# Tuning an antibody Fv against PhnA

Target, the alkylphosphonate utilization operon protein PhnA from Streptococcaceae: MTLPKCPHCGSEFTYELSDTTFGCSECGNDFTQADIDNASDKFVVLDSVGTELADGDDVIIVQDLPVKGMPKPIKKGTKAKNIRINENGKNGHFIDAKIDGFGAIGLKGSVVKKG

Starting Fv: VH: EVQLVESGGGLVQPGGSLRLSCAASGFTFSDYDMNWVRQAPGKGLEWVGEIDAKSVVLTTHYAESVKGRFTISRDDSKNSLYLQMNSLKTEDTAVYYCARYDYGKIRRSSYGFSLDPWGQGTTVTVSS VL: DIVMTQTPLSLSVTPGQPASISCKSSQSFGPRAARYIINWVLQKPGQSPQRLIYELSKRASGVPDRFSGSGSGTDFTLKISRVEAEDVGVYYCMQQFPPYTFGQGTKLEIK

Modelled complex:
């Protein structure tokens, strides 16, 4: 049986403390199976003011966003409807949006506001 | 081992310009958002700005106190972060740290763990 | 900008005694947001800042279990159950919605 990854820092370098308690050699925090189960709760995406976002939400872009290879930025105030949360988004871009003139674009929560 | 090393600090007159560098090693630099944080003599920490990791959407964020005067850039081929400081004021006198935004190995949210690591700092003195 | 207000700004503690540092934000975070955006930074004398607590309550690598973080809404706390000489330095709370902001810092000294 492989030891569980640390639910606090993600390290693979963990060890048993008891039948029900584990330690992490990387961060030093102890954890239980309940901690592991809680860490597998759904991935949370927060907007620029800390509001939780979900699939199907609409968002408003809160600043001009230059896009690589495009002559003009996505303007502040642009609305993107019916977003999808993508936990596998690269480099913090966990919001999949379709934006007129730009197509499918990955966004960070810090540049959007739910609405 | 993950390391950040700042350089380029020095003495400059008000209204002048200075360019700071931060050399990164021990991690895939292009995957991480990078930050500048400063500390005036005898004062607390003040965030200066952040540049996003390489992506299709190119995003920077700045503290209001430096907007329009400071520009953060990065060169992923050189594993380097830069801070171009223009129109310097005496209030900009500080130790400047670069810091990596650590997303962590387990992602529970769209926000990472914290800034880690920090560099050793480079000193900027703005004085007549 | 979200203002983070720390109290006390200075703390002198006899070794072995507990210490508590308060950090209050100028706005409330959503029910789960604080868990992901609040962290604590320690700057020991003559050193660069270092991660102490991340994700509100989780200790960074190498941080002893006498350190704990907690809080919700606008009120966040760092506790040291038994202060040791190596704990001297300045402790900052921080929130990481851009623009990121730090508390003023709390200087911890040994009596």
């Amino acid at each position: 049986m492989t030891l569980p990854k640390c639910p606090h820092c993600g390290s693979e370098f963990t060890y048993e403390l008891s039948d029900t308690t584990f330690g992490c050699s990387e961060c030093g925090n102890d954890f239980t199976q309940a901690d592991i189960d809680n860490a597998s709760d759904k991935f949370v995406v927060l907007d620029s003011v800390g509001t939780e976002l979900a699939d199907g939400d609409d968002v408003i872009i809160v600043q001009d966003l230059p896009v690589k290879g495009m002559p003009k930025p996505i303007k502040k105030g642009t609305k993107a409807k019916n977003i999808r949360i993508n936990e596998n988004g690269k480099n913090g871009h966990f919001i999949d949006a379709k934006i007129d003139g730009f197509g499918a674009i990955g966004l960070k929560g810090s540049v959007v506001k739910k609405g | 081992e993950v390391q950040l090393v700042e350089s380029g600090g020095g003495l400059v007159q008000p209204g002048g310009s200075l360019r700071l560098s931060c050399a990164a090693s021990g991690f895939t630099f292009s995957d991480y958002d990078m930050n500048w944080v400063r500390q005036a003599p005898g004062k607390g920490l003040e965030w200066v700005g952040e540049i996003d990791a390489k992506s299709v959407v190119l995003t920077t964020h700045y503290a209001e106190s430096v907007k329009g005067r400071f520009t953060i850039s990065r060169d992923d081929s050189k594993n380097s972060l830069y801070l171009q400081m223009n129109s310097l004021k005496t209030e900009d006198t500080a130790v400047y740290y670069c810091a990596r935004y650590d997303y962590g190995k387990i992602r529970r949210s769209s926000y990472g763990f914290s800034l880690d690591p920090w560099g050793q700092g480079t000193t900027v003195t703005v004085s007549s | 900008d979200i203002v983070m207000t720390q109290t006390p700004l200075s703390l002198s503690v006899t070794p072995g005694q507990p210490a508590s540092i308060s950090c209050k934000s100028s706005q409330s975070f959503g029910p789960r947001a604080a868990r992901y955006i609040i962290n604590w930074v320690l700057q020991k004398p003559g050193q660069s800042p270092q991660r102490l607590i991340y994700e509100l309550s989780k200790r960074a690598s190498g941080v002893p279990d006498r350190f704990s973080g907690s809080g919700s809404g606008t009120d966040f706390t760092l506790k040291i159950s038994r202060v040791e000489a190596e704990d001297v330095g300045v402790y900052y709370c921080m929130q990481q919605f851009p623009p990121y902001t730090f508390g003023q810092g709390t200087k911890l000294e040994i009596k």

Numbering is sequential along each chain. Binder residues are marked VH or VL; unmarked residues are the target's.

Initially, CDR-H2 pairs with the backbone of Pro66 and Lys68, and CDR-H3 runs along Val44–Leu46. Two VH aspartates meet Lys108, while VL covers Leu46 and Gly50. Every structure here, like every gain, loss or tie, is a computational estimate rather than a measurement.

## Variant 1: VH I106K + F113Q

VH Ile106 rests on Gly10, and VH Phe113 grazes His8. Predicted binding after these mutations remains comparable, so the baseline stays.

Neither new residue holds a contact, and VL loses His8 and Asn29, while VH Tyr103 gains Asn91. The lost contacts may be minor or compensated.

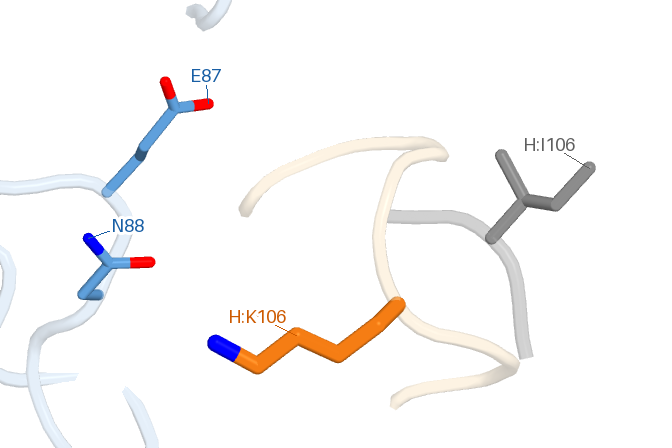
VH I106K near Glu87 and Asn88, with the old binder overlaid on the new pose (old side chain gray, new orange, target blue). Each close-up shows one of several predicted models, with close polar atoms joined by dashes; some don't hold up in repeat predictions, and the text doesn't count them.

## Variant 2: VH K54P + V56I + S110N, VL G30P

VH Lys54 and Val56 hydrogen-bond through their backbones to Asn91 and Lys68, respectively. VH Ser110 bonds to the Val44 and Leu46 backbones and touches Val45 and Phe94; VL Gly30 has no steady partner. Together, the mutations improve predicted binding and become the baseline.

Those bonds survive, VH Ile56 adds Val67, and VL Pro30 reaches Gly50. Extra packing and proline-stiffened loops may help, though no mutation can be credited alone.

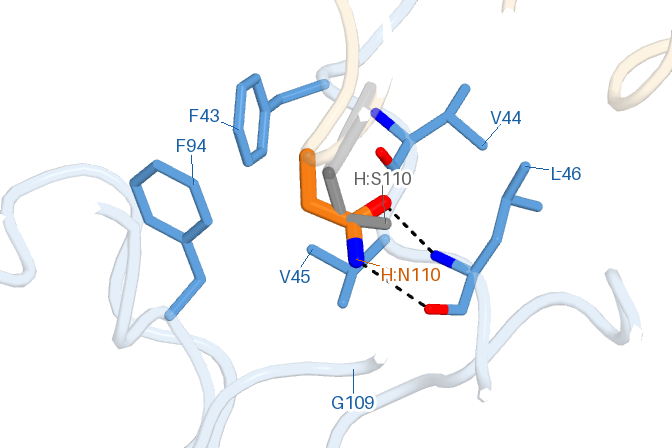
VH S110N with Val44, Val45, Leu46 and Phe94.

## Variant 3: VH S109D + N110R

VH Ser109 and Asn110 both hydrogen-bond to the Val44 backbone. The modelled interface is far worse than the baseline's.

Both positions disengage and the pose shifts. Charged side chains probably suit this largely nonpolar stretch poorly.

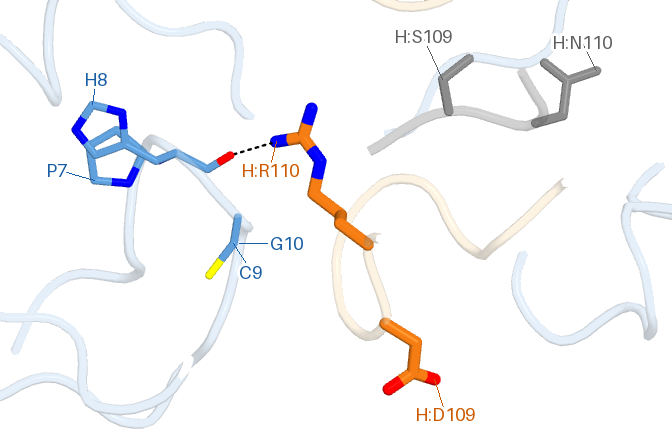
VH S109D + N110R near target residues Pro7–Gly10, with the old binder overlaid.

## Variant 4: VH I106V + Y111R, VL K58Q

VH Ile106 touches Cys9 and Gly10, and VL Lys58 touches His8. VH Tyr111 lies against Leu46 and bonds to the Asp47 backbone. The mutations are expected to lower affinity.

All three positions lose contact as the pose moves. Since variant 1 tolerates losing the Gly10 and His8 contacts, removing the aromatic ring from Leu46 seems the likeliest cost.

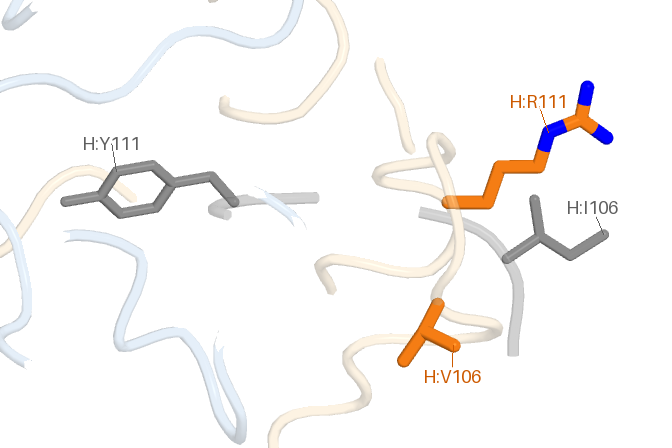
VH I106V + Y111R, with the old binder overlaid.

## Variant 5: VH I56P + S109V + N110D

VH Ile56 contacts Val67 and Lys68, while VH Ser109 and Asn110 hold Val44–Leu46. Predicted binding deteriorates.

VH Asp110 keeps asparagine's contacts, but VH Pro56 loses Val67, and VH Val109 touches Val44 without a hydrogen bond. Either loss, or burying aspartate's charge, could be responsible.

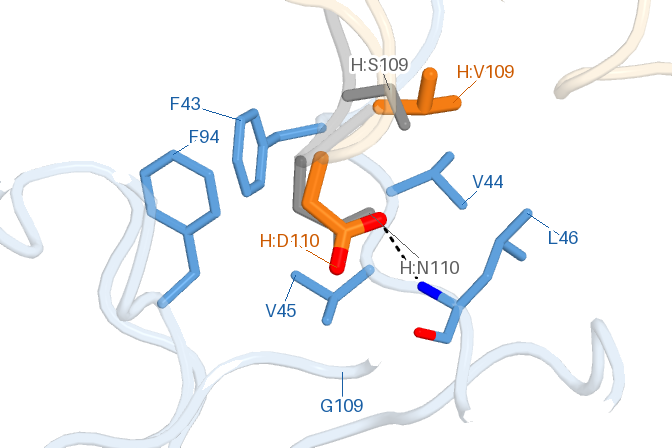
VH S109V + N110D with Val44, Val45, Leu46 and Phe94.

## Variant 6: VH D52E + T59I + S109K, VL A33H

VH Asp52 forms a salt bridge with Lys108, and VH Ser109 bonds to Val44. VH Thr59 skims Gln63, Leu65 and Val111; VL Ala33 skims Leu46 and Gly50. Once introduced, the mutations severely impair predicted binding.

In a shifted pose, VH Ile59 packs against Leu65 and Val111, and VL His33 against Val44. VH Glu52 trades the salt bridge for a hydrogen bond to target Ser110, and VH Lys109 loses Val44. New packing apparently cannot replace those polar anchors.

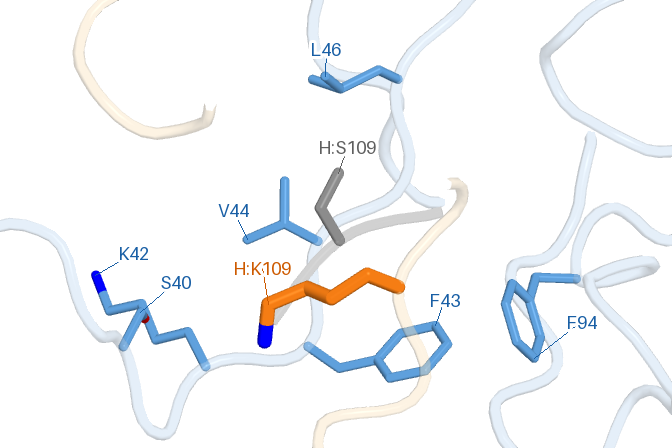
VH S109K with Lys42, Val44 and Phe94.

## Variant 7: VH A53S + Y111N

VH Ala53 touches Asn91; VH Tyr111 contacts Leu46 and Asp47. The computed interface is likely worse than the baseline's.

VH Ser53 gains a hydrogen bond to Asn91, but VH Asn111 detaches and VH Asn110 loses Val44 and Val45. Tyrosine's ring may brace the neighboring loop.

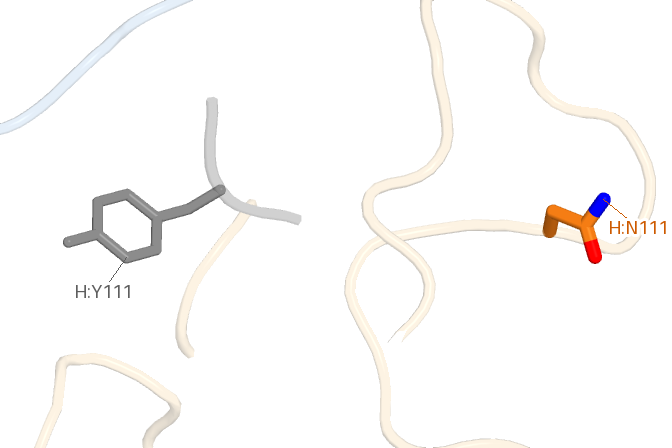
VH Y111N, with the old binder overlaid.

## Variant 8: VH S30T + S109L + N110W

VH Ser30 brushes Asn91, while VH Ser109 and Asn110 grip the backbone around Val44. Affinity is expected to fall.

VH Thr30 has no steady partner, VH Leu109 moves to Ala39, and VH Trp110 only grazes Phe43 and Phe94. The bulkier pair probably cannot approach closely enough to keep the hydrogen bonds.

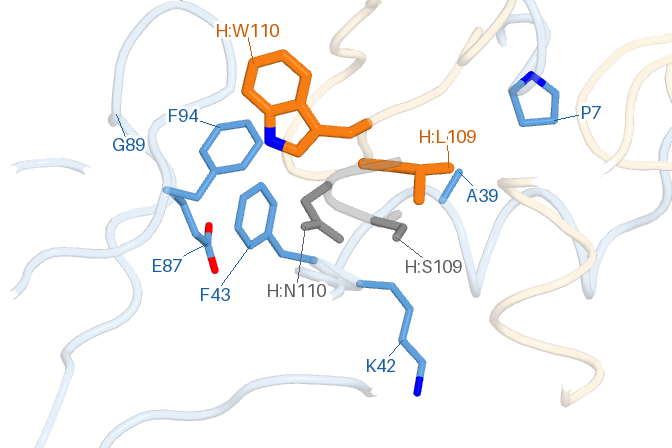
VH S109L + N110W with Ala39, Phe43 and Phe94, with the old binder overlaid.

## Variant 9: VH D33G + S55K + R108H, VL R35L

VH Asp33 pairs with Lys108, VH Ser55 bonds to His93, and VH Arg108 holds Ala39 and Val44. VL Arg35 grazes Asn38. Modelled binding weakens.

VH His108 still contacts Ala39 and Val44, and VL Leu35 sits free. The Lys108 bridge and His93 bond disappear, plausibly the main costs.

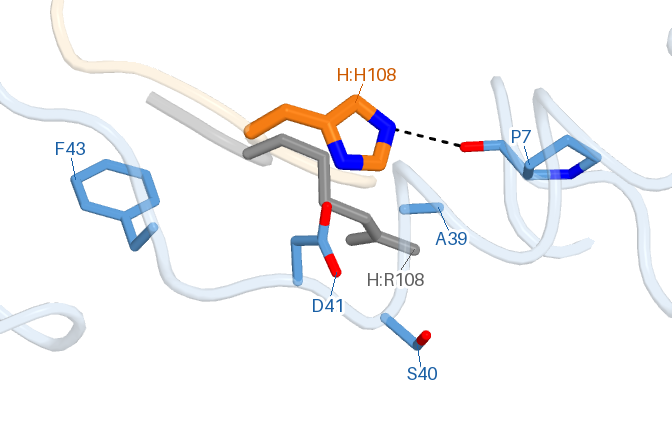
VH R108H with Pro7, Ala39 and Asp41.

## Variant 10: VH L58I + I106R, VL F97L

VH Leu58 pairs with Pro66, VH Ile106 touches Cys9 and Gly10, and VL Phe97 covers Val49 and Gly50. These mutations improve predicted binding and are carried forward.

The replacements keep those partners except Cys9. VL Ala33 settles on Gly50 and VL Ile37 on Leu46, although VH Arg108 releases Ala39. The smaller leucine may let VL sit closer, but its effect is not isolated.

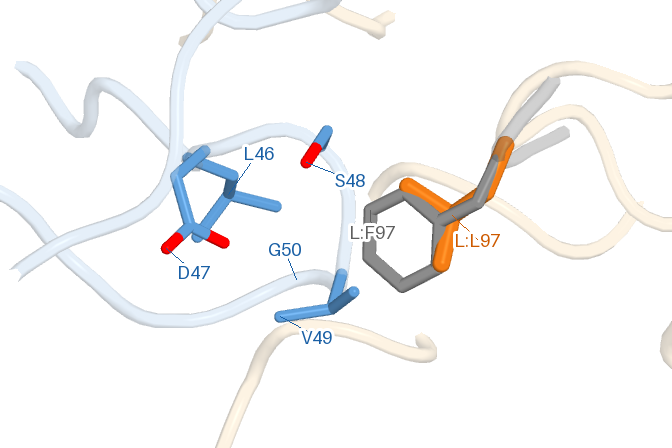
VL F97L with Leu46, Val49 and Gly50.

## Variant 11: VH V57T + R106K + N110L

VH Val57 packs against Leu65 and Ile105, VH Arg106 touches Gly10, and VH Asn110 holds Val44–Leu46 and Phe94. The modelled interface likely falls short of the baseline's.

VH Thr57 and Leu110 make only glancing contacts, VH Lys106 makes none, and neighboring bonds to Val44 vanish. Polarity at VH 57 and nonpolar bulk at VH 110 may both be mismatches.

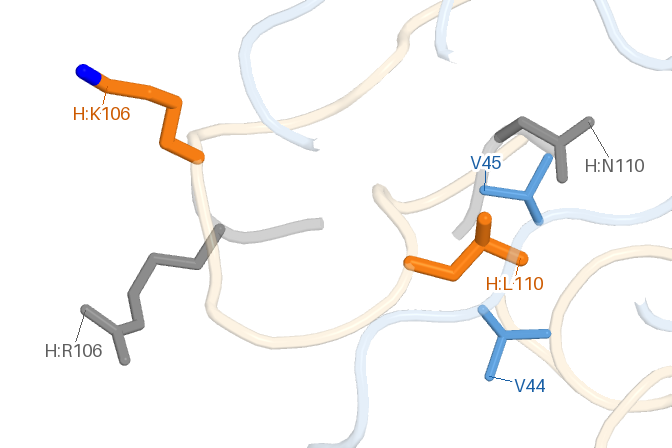
VH R106K + N110L with Val44 and Val45, with the old binder overlaid.

## Variant 12: VH D31A + D33L

VH Asp31 brushes Asn91, and VH Asp33 bridges to Lys108. The pair of mutations is expected to reduce affinity.

VH Ala31 still brushes Asn91, but VH Leu33 scarcely reaches Lys108. As in variant 9, the lost charge pairing is a likely cause.

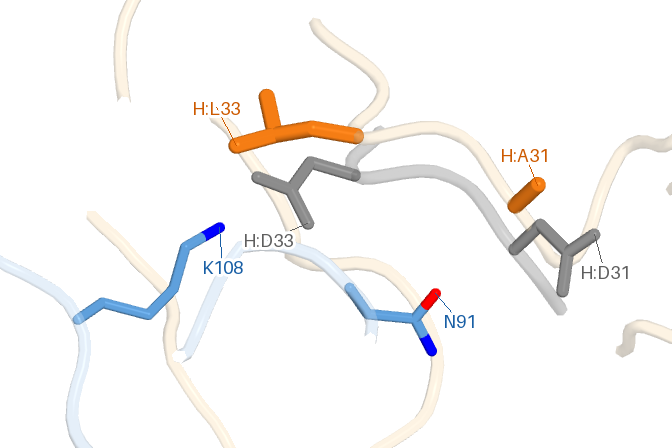
VH D31A + D33L with Asn91 and Lys108.

## Variant 13: VH I58P + R106K

VH Ile58 bonds backbone to backbone with Pro66; VH Arg106 rests on Gly10. Predicted binding declines.

VH Lys106 disengages, and the Pro66 bond disappears, as does VH Thr60's bond to Gln63. Proline has no backbone NH to donate, which probably breaks this pairing.

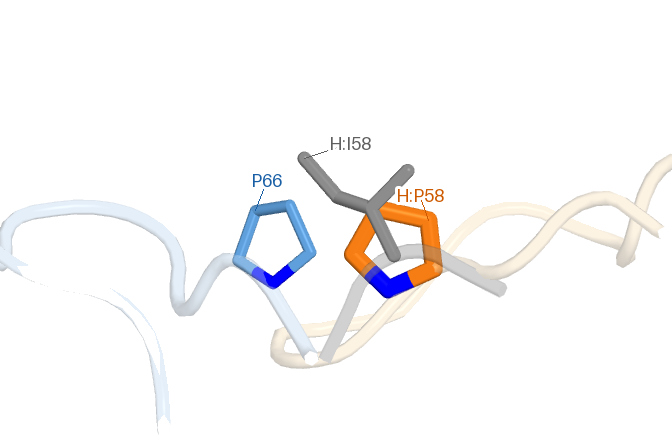
VH I58P with Pro66.

## Variant 14: VL Y36L + P98H

VL Tyr36 covers Val44 and Leu46, and VL Pro98 touches target Ser110. The mutations improve predicted binding and join the baseline.

VL Leu36 keeps both partners, while VL His98 only grazes target Ser110. VL Arg32 gains Val44 and VL Ile37 loses Leu46. These contacts do not clearly explain the gain.

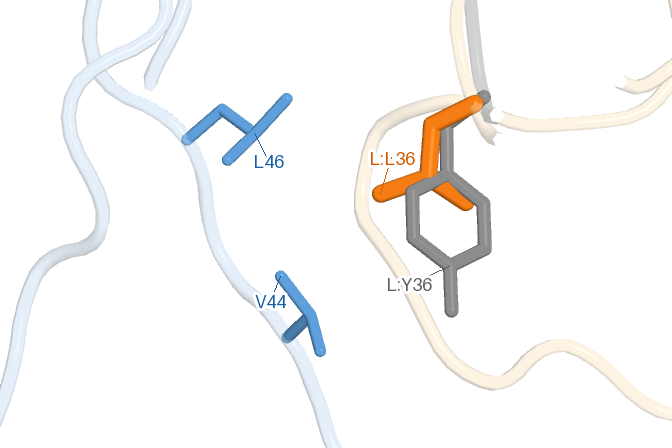
VL Y36L with Val44 and Leu46.

## What this target asks of a binder

The best design combines variants 2, 10 and 14. It is predicted to bind far better than the start, with a confidently modelled interface.

Final Fv: VH: EVQLVESGGGLVQPGGSLRLSCAASGFTFSDYDMNWVRQAPGKGLEWVGEIDAPSIVITTHYAESVKGRFTISRDDSKNSLYLQMNSLKTEDTAVYYCARYDYGKRRRSNYGFSLDPWGQGTTVTVSS VL: DIVMTQTPLSLSVTPGQPASISCKSSQSFPPRAARLIINWVLQKPGQSPQRLIYELSKRASGVPDRFSGSGSGTDFTLKISRVEAEDVGVYYCMQQLHPYTFGQGTKLEIK

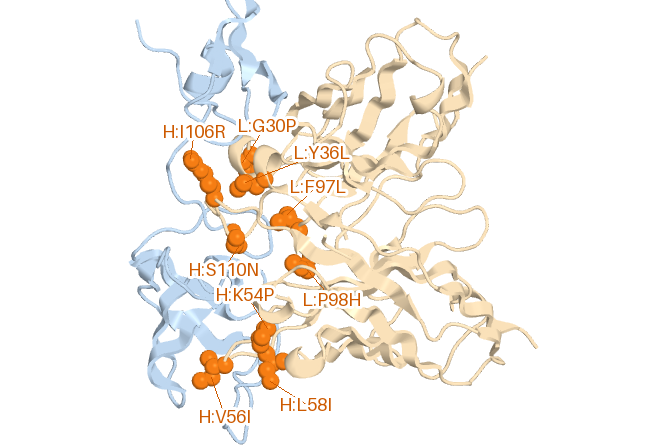
The final complex, with the target pale blue, the binder pale orange and mutated side chains as orange spheres.

The predictions favor two stretches of backbone pairing. CDR-H2 follows Leu65–Lys68, best with branched nonpolar residues at VH 56–58. CDR-H3 follows Val44–Leu46, best with compact, neutral, polar VH Ser109 and Asn110 beside aromatic VH Tyr111.

Around these, they favor VH Asp33 and Asp52 facing Lys108, a small hydrogen-bonding residue at VH 55 for His93, and leucines at VL 36 and 97 over the nonpolar patch from Val44 to Gly50.

They disfavor charge or bulk at VH 109–110, proline at VH 58, and removing VH Tyr111 or either Lys108 salt bridge. Because every variant combines mutations, these single-position preferences remain inferences.